The target is a carrier domain-containing protein.

Target sequence: MSELAPGPDVRPVPEAGPVPEPDLRPRIRAALGGLLGTELDPAADALPLGGVHAGYDSLAVIDSVGEIERAFDVSIDLVDDDLRTTFASVAAIETLVRRKLADQAVLGTGF

Starting binder sequence: PKKELKIRLKRVIRFFKKFYDVIKEKLKEYGEEFKRLAEFFKEMDMEEIEKMDDEEIEELLEMAKKLFDLL

Modelled complex:
């Protein structure tokens, strides 16, 4: 006779989650780098872009909104998305994009 | 360069066209002149941009920047 042995509880979380891409930051850096004309350092991902790059002004934020929408096929909304915070850094943009992609996955479940 | 200025202004115009209703609401505290400026950008025809010289485009971009800073 043999017991049912429960497997070790080391199951990784390879979930089919709402995020379609495992690493969004390289794509975000590429999009912003193209607009700013420079390569973005991954070590600065959490730092304010306006503090690191003199060219990241209000017009650059507008440019970035359009490019992020195109690159990730998401729709940005000024009602709930305060651009001063959501576009302040690469890390903030990643959080916004992951939220938008998760929202789209939820909406795609109904018919 | 001149192509980049026109491309930038077109992006600004698309932004104001897309978000006008929200922008209008955010601007109502600041006076009617700011709402009119946002409406001017929203109503701008992309073909008009192609006819502008660099100095005119730079002036419009600066006004858009000031308007965006209120949002």
């Amino acid at each position: 006779m043999s017991e049912l042995a429960p497997g070790p509880d080391v199951r990784p979380v390879p979930e089919a989650g709402p995020v379609p891409e495992p690493d969004l930051r390289p794509r975000i850096r590429a999009a912003l780098g193209g607009l700013l004309g420079t390569e973005l350092d991954p070590a600065a991902d959490a730092l304010p872009l306006g503090g690191v790059h003199a060219g990241y002004d209000s017009l650059a934020v507008i440019d970035s909104v359009g490019e992020i929408e195109r690159a990730f096929d998401v729709s940005i909304d000024l009602v709930d998305d305060d651009l001063r915070t959501t576009f302040a850094s690469v890390a903030a943009i990643e959080t916004l994009v992951r939220r938008k992609l998760a929202d789209q996955a939820v909406l795609g479940t109904g018919f | 360069p001149k192509k980049e200025l026109k491309i930038r202004l077109k992006r600004v115009i698309r932004f104001f066209k897309k978000f006008y209703d929200v922008i209008k609401e955010k601007l109502k505290e600041y006076g009617e002149e700011f709402k009119r400026l946002a409406e001017f950008f929203k109503e701008m025809d992309m073909e008009e941009i192609e006819k502008m010289d660099d100095e005119e485009i730079e002036e419009l971009l600066e006004m858009a920047k000031k308007l965006f800073d209120l949002l």

All structures and binding outcomes described here are computed predictions, and none has been measured.

The first mutant is K65Y+F68K, in the binder's fourth helix. In the starting design, which serves as the reference, Lys65 forms a salt bridge with target Asp57 and touches Leu59, while binder Phe68 rests against target Ser58, Val61, Ile62 and Leu83. In this mutant, the binder's predicted hold on the target is far weaker. No reliable bound arrangement emerges. A charge on that largely hydrophobic patch is plausibly costly, though either change could be responsible.

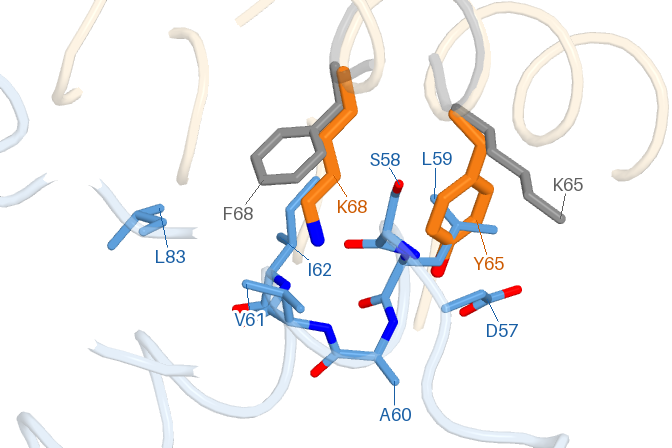
K65Y+F68K overlaid on the reference pose near target Asp57, Leu59, Ile62 and Leu83, with old side chains gray, new ones orange and target residues blue. Dashes in these pictures mark polar contacts in a single prediction; the text goes by what most predictions agree on, which may be fewer bonds.

In I7E+F19H+K24E+K35R, only Phe19, in the first helix, starts with steady contacts, against target Ile76 and Leu78. Adding these changes is expected to leave binding about the same. His19 keeps only the Leu78 contact, and binder Phe68 shifts from target Val61 and Leu83 toward Leu59. Position 19 apparently does not require a large hydrophobic ring.

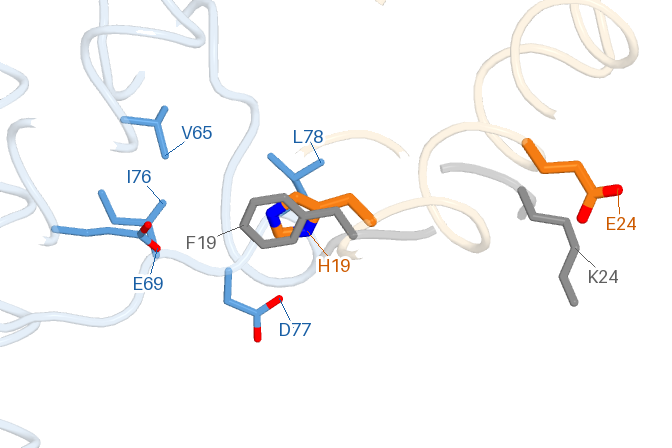
F19H and K24E, shown with target Glu69, Ile76, Asp77 and Leu78.

R8N+F19L+L61V+F68H replaces both Phe19 and Phe68, along with Arg8 and Leu61, which touch target Leu59. Arg8 also pairs with target Asp57 and Asp63. The mutant is predicted to bind far more loosely than the reference, and its placement is uncertain. Losing Phe68 again is a possible cause, but the other changes may contribute.

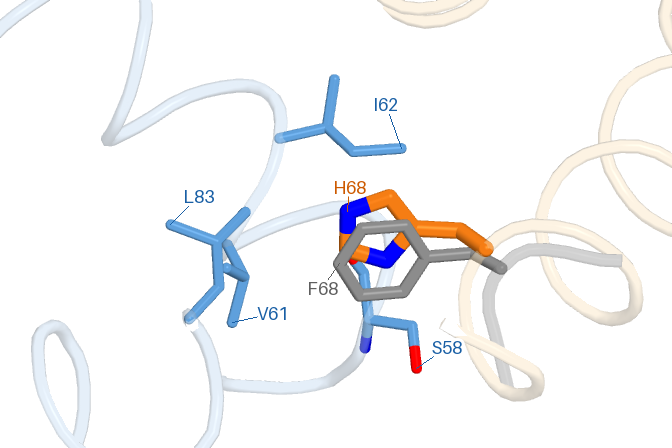
F68H overlaid on the reference pose beside target Ser58, Val61, Ile62 and Leu83.

K18S+V22W+K65V+D69H alters both contacting helices. Lys18 and Lys65 pair with target Glu69 and Asp57 respectively, Val22 touches target Leu78 and Val79, and Asp69 hydrogen-bonds to target Ser58 and the Arg84 backbone. The modelled hold is far weaker, with no dependable pose. Lost charge pairs and crowding by tryptophan are both reasonable explanations.

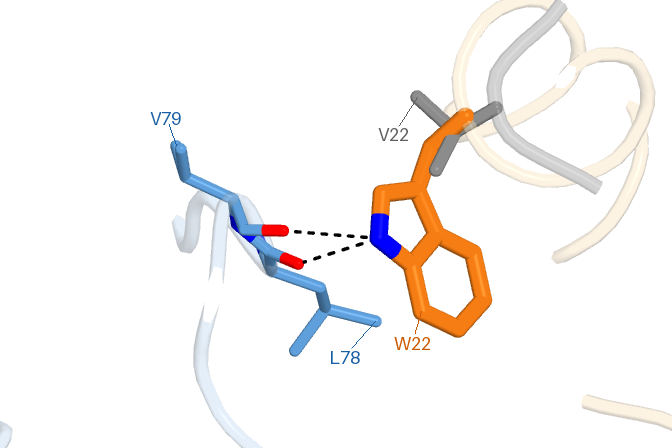
V22W beside target Leu78 and Val79.

R8K+V12Y shortens the basic side chain that reaches target Asp57 and Asp63, and enlarges Val12, which touches target Ile62. These changes should make little difference to predicted binding. Lys8 keeps target Leu59 but forms no salt bridge, and binder Lys65 loses its own. Tyr12 hydrogen-bonds to target Ser58 and lies against Leu59 and Ile62. Either the gains offset the losses, or these salt bridges contribute little.

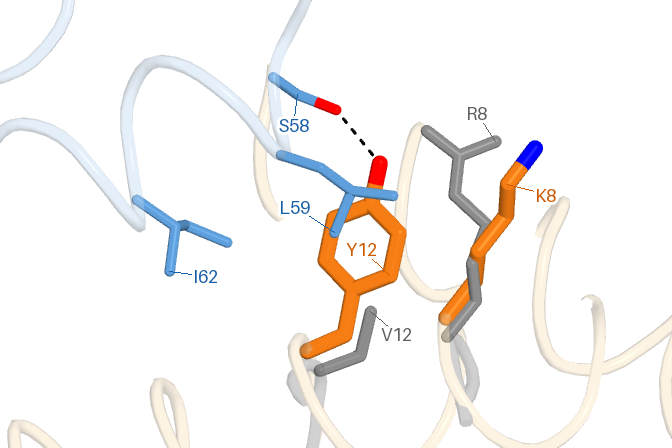
R8K+V12Y near target Ser58, Leu59 and Ile62, with the reference binder overlaid on the new pose.

V22M+K65H changes the valine beside target Leu78 and Val79 and the lysine paired with target Asp57. Binding is predicted to be looser than in the reference. Met22 touches target Asp77 and Val79, and His65 meets target Asp57 and Leu59 without a salt bridge. Elsewhere, binder Arg8, Phe15 and Phe19 each lose some contact. Histidine is mostly uncharged, so it may suit this acidic neighborhood less well.

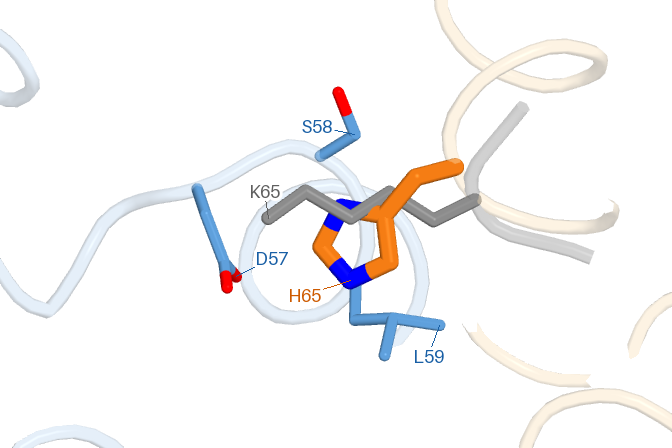
K65H beside target Asp57, Ser58 and Leu59.

In F16Y+F19H+I23T+E39K, the original Phe19 and Ile23 both lean on target Leu78, while the other two have no steady partner. The computed hold is essentially unchanged. His19 still meets Leu78, but Thr23 only grazes it, suggesting that close packing from position 23 is dispensable.

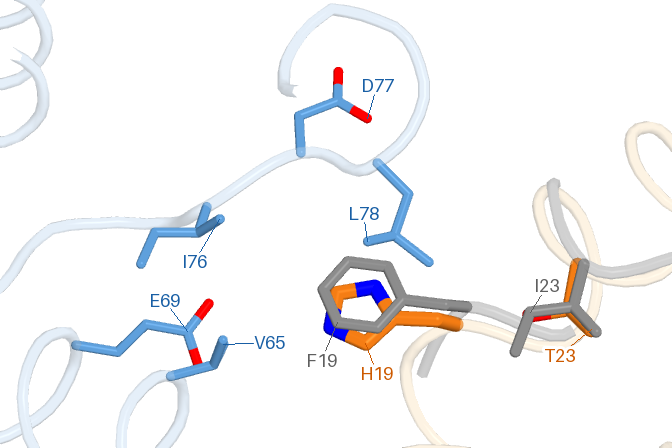
F19H and I23T near target Ile76, Asp77 and Leu78.

I23V+K65H trims the isoleucine on target Leu78 and again replaces the lysine facing target Asp57. Adding the pair is expected to weaken binding, and no clear pose results. Since position 23 has already tolerated threonine, suspicion falls on K65H.

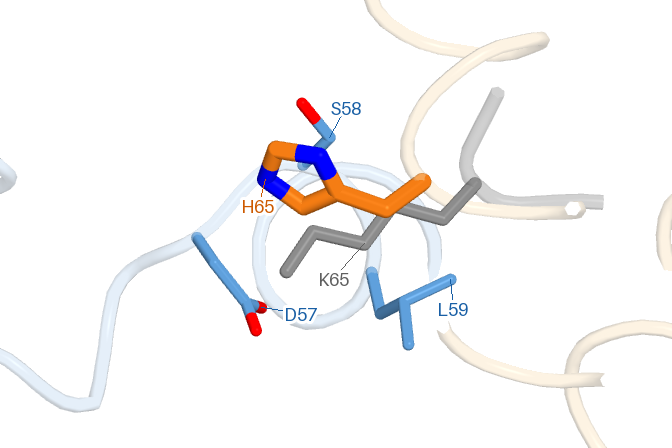
K65H with target Asp57, Ser58 and Leu59.

F19W+D69W puts tryptophan in place of the ring on target Ile76 and Leu78 and the aspartate bonded to target Ser58 and Arg84. The prediction is a looser binder than the reference. Trp19 contacts target Asp77 and Leu78, while Trp69 loses the hydrogen bonds and merely brushes target Arg84. Those lost bonds may explain the decline, as may the added bulk at either site.

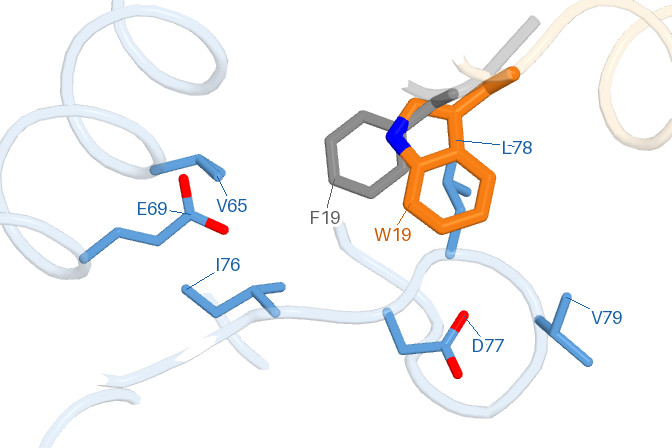
F19W near target Ile76, Asp77, Leu78 and Val79.

Of the residues changed in V22A+L37Q+F40I+A64G, only Val22 steadily touches the target, at Leu78 and Val79. The binder's predicted hold stays about the same. Ala22 makes no lasting contact, and binder Phe15 and Lys26 let go of target Leu78, so some packing at this edge seems expendable.

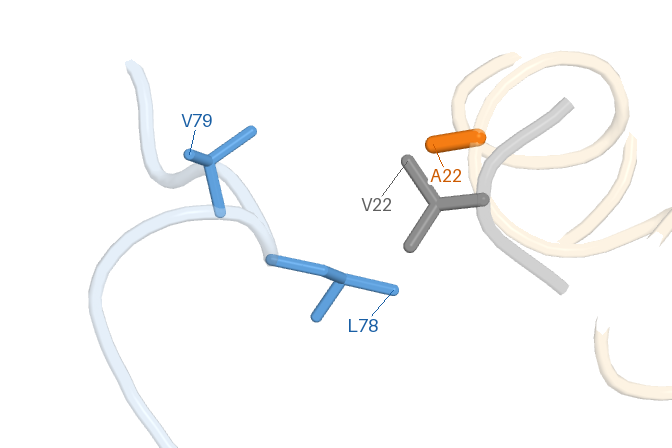
V22A beside target Leu78 and Val79.

R8A+F19R+K65R+L71A changes both basic residues around target Asp57, the ring on target Ile76 and Leu78, and a terminal leucine that skims target Arg84. Together they should leave predicted binding much as it is. Ala8 and Ala71 make little or no contact, and Arg65 rests on target Ser58 and Leu59. Arg19 keeps target Leu78, pairs with Glu69 and hydrogen-bonds to the Ile76 backbone, perhaps compensating for salt bridges lost elsewhere.

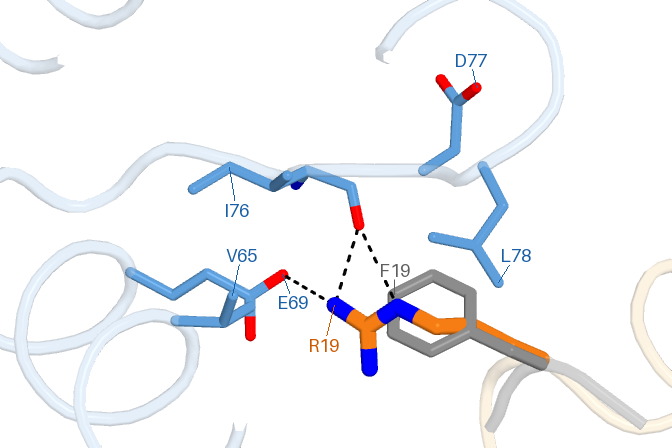
F19R near target Glu69, Ile76 and Leu78.

R8K+K18E replaces the arginine paired with target Asp57 and Asp63 and reverses the charge paired with target Glu69. The mutant is modelled as looser than the reference, without a trustworthy pose. Because R8K was tolerated alongside V12Y, repulsion between binder Glu18 and target Glu69 is the likelier cause.

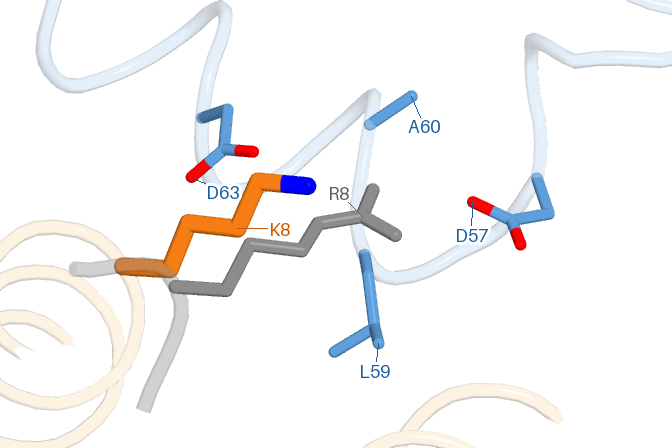
R8K near target Asp57, Leu59, Ala60 and Asp63.

F19N+A64G puts a small amide in place of the ring on target Ile76 and Leu78, and changes an alanine with no steady target contact. In this mutant, the predicted hold is far stronger, and it becomes the reference. Asn19 fits against target Asp77 and Leu78 and hydrogen-bonds to the Leu78 backbone. Binder Lys18 gains hydrogen bonds to target Ser75 and the Ile76 backbone, although binder Arg8 loses its bridge to target Asp57 and binder Lys26 leaves target Leu78.

A short polar side chain may satisfy this target loop's backbone while leaving room for Lys18 to reach it too. Gly64 makes no steady contact and appeared earlier in a neutral mutant, which points toward F19N, but neither change is tested alone.

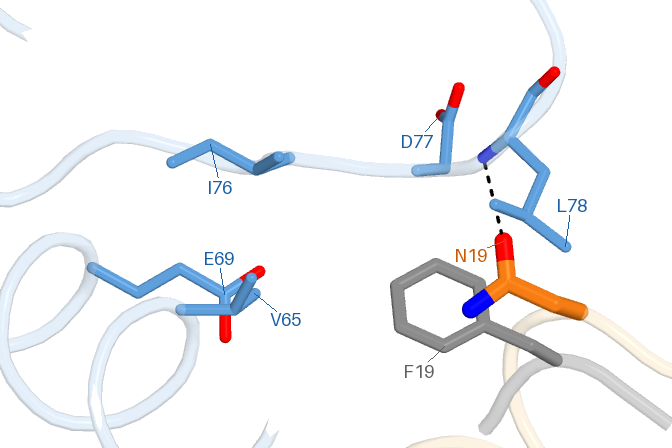
F19N near target Glu69, Ile76, Asp77 and Leu78.

R11N+K26R+I57L+E58D is built on this new reference, where Arg11 forms salt bridges with target Asp63 and Glu67 and the other three lack steady contacts. Adding these changes is expected to tighten binding, and all four are carried into the reference. Asn11 hydrogen-bonds to target Asp63, and Arg26 to the backbone of target Leu78, while binder Leu57 and Asp58 stay off the interface. Further bonding to the loop is a plausible reason, though the contributions cannot be separated.

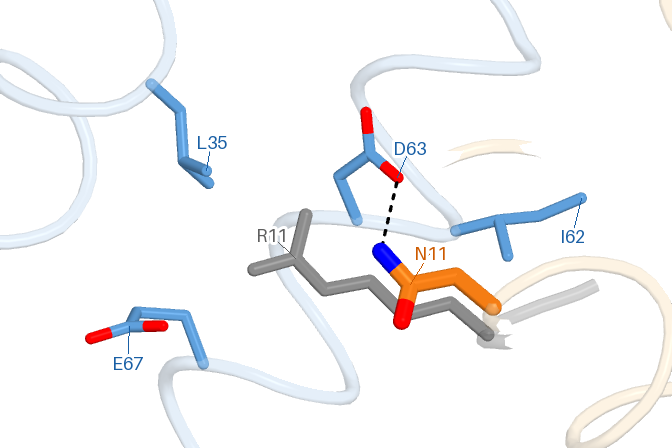
R11N near target Ile62, Asp63 and Glu67.

R8A+K18M+N19M+F68V replaces the arginine by target Asp57 and Asp63, the lysine and asparagine bonded to the target loop, and the ring on target Val61, Ile62 and Leu83. Predicted binding is far looser than in the reference, and no pose is well supported. Methionine cannot reproduce those hydrogen bonds, and valine probably covers less of the hydrophobic patch.

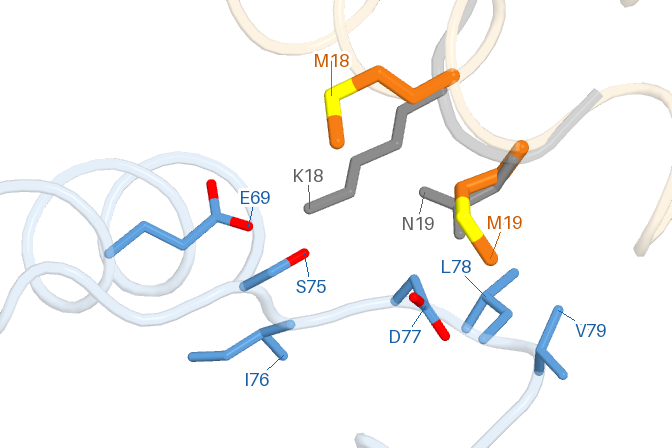
K18M and N19M overlaid on the reference pose near target Glu69, Ser75, Ile76 and Leu78.

F15M+K18I+V22L+R26K changes Phe15, which sits against target Ile62, Leu78 and Leu83, along with three residues that engage the target loop between Ser75 and Val79. The computed hold is far weaker, and the binder cannot be placed with confidence. The loss of the Phe15 ring and the Lys18 amino group may matter most, but this mutant isolates neither.

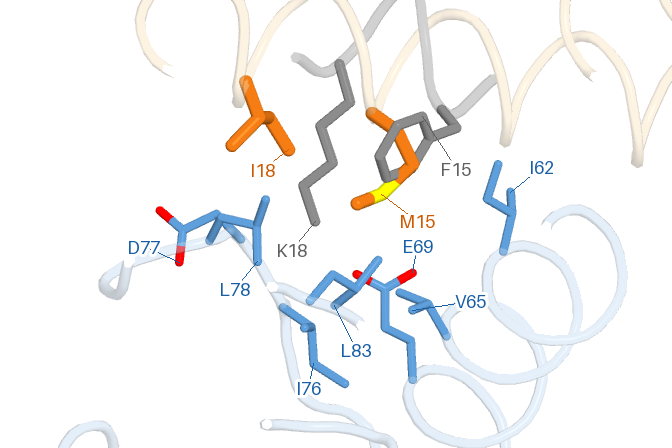
F15M and K18I near target Ile62, Glu69, Ile76, Leu78 and Leu83.

F15M+L61N+F68I+D69L replaces both rings on target Ile62 and Leu83, the leucine on target Leu59, and the aspartate bonded to target Ser58 and Arg84. These changes are expected to make binding far weaker. No convincing complex is available to show why, though poorer hydrophobic coverage and lost hydrogen bonds are likely contributors.

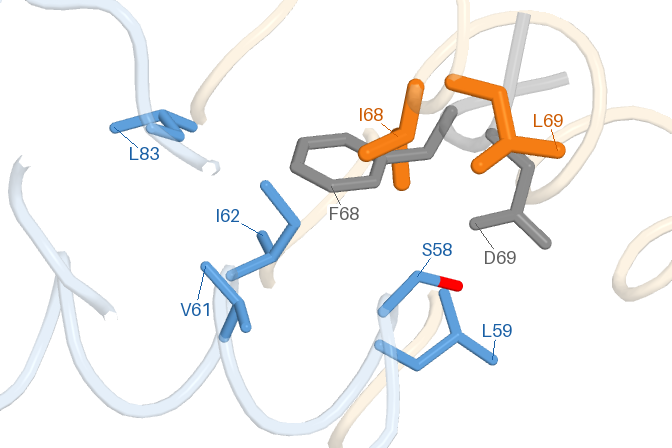
F68I and D69L near target Ser58, Val61, Ile62 and Leu83.

The best design overall is R11N+F19N+K26R+I57L+E58D+A64G, which has a confidently modelled interface and is predicted to bind far more tightly than the start.

Final binder sequence: PKKELKIRLKNVIRFFKKNYDVIKERLKEYGEEFKRLAEFFKEMDMEEIEKMDDEELDELLEMGKKLFDLL

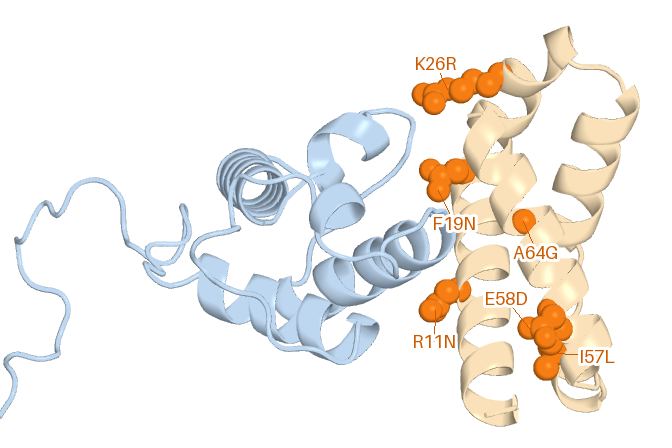
The final complex, with the target pale blue, the binder pale orange and side chains that differ from the start as orange spheres.

The predictions favor a binder with an aromatic center and well-placed polar groups around it. Binder Phe15 and Phe68 cover the hydrophobic surface around target Ile62 and Leu83, with binder Leu61 on target Leu59. Along the target's Ser75 to Val79 loop, they favor hydrogen-bond donors that reach the backbone: a short Asn19, a long Arg26, and Lys18, which also pairs with target Glu69. Elsewhere, they favor lysine or arginine at binder position 65, and binder Asp69 bonded to target Ser58 and Arg84. Binder positions 8, 11, 12, 22 and 23 appear more forgiving.

The changes to avoid are replacing either central phenylalanine, removing the positive charge at binder position 18 or 65, and putting a bulky or hydrophobic residue at binder position 69. Each is seen only in combination with other changes, but every mutant containing one is predicted to bind more weakly.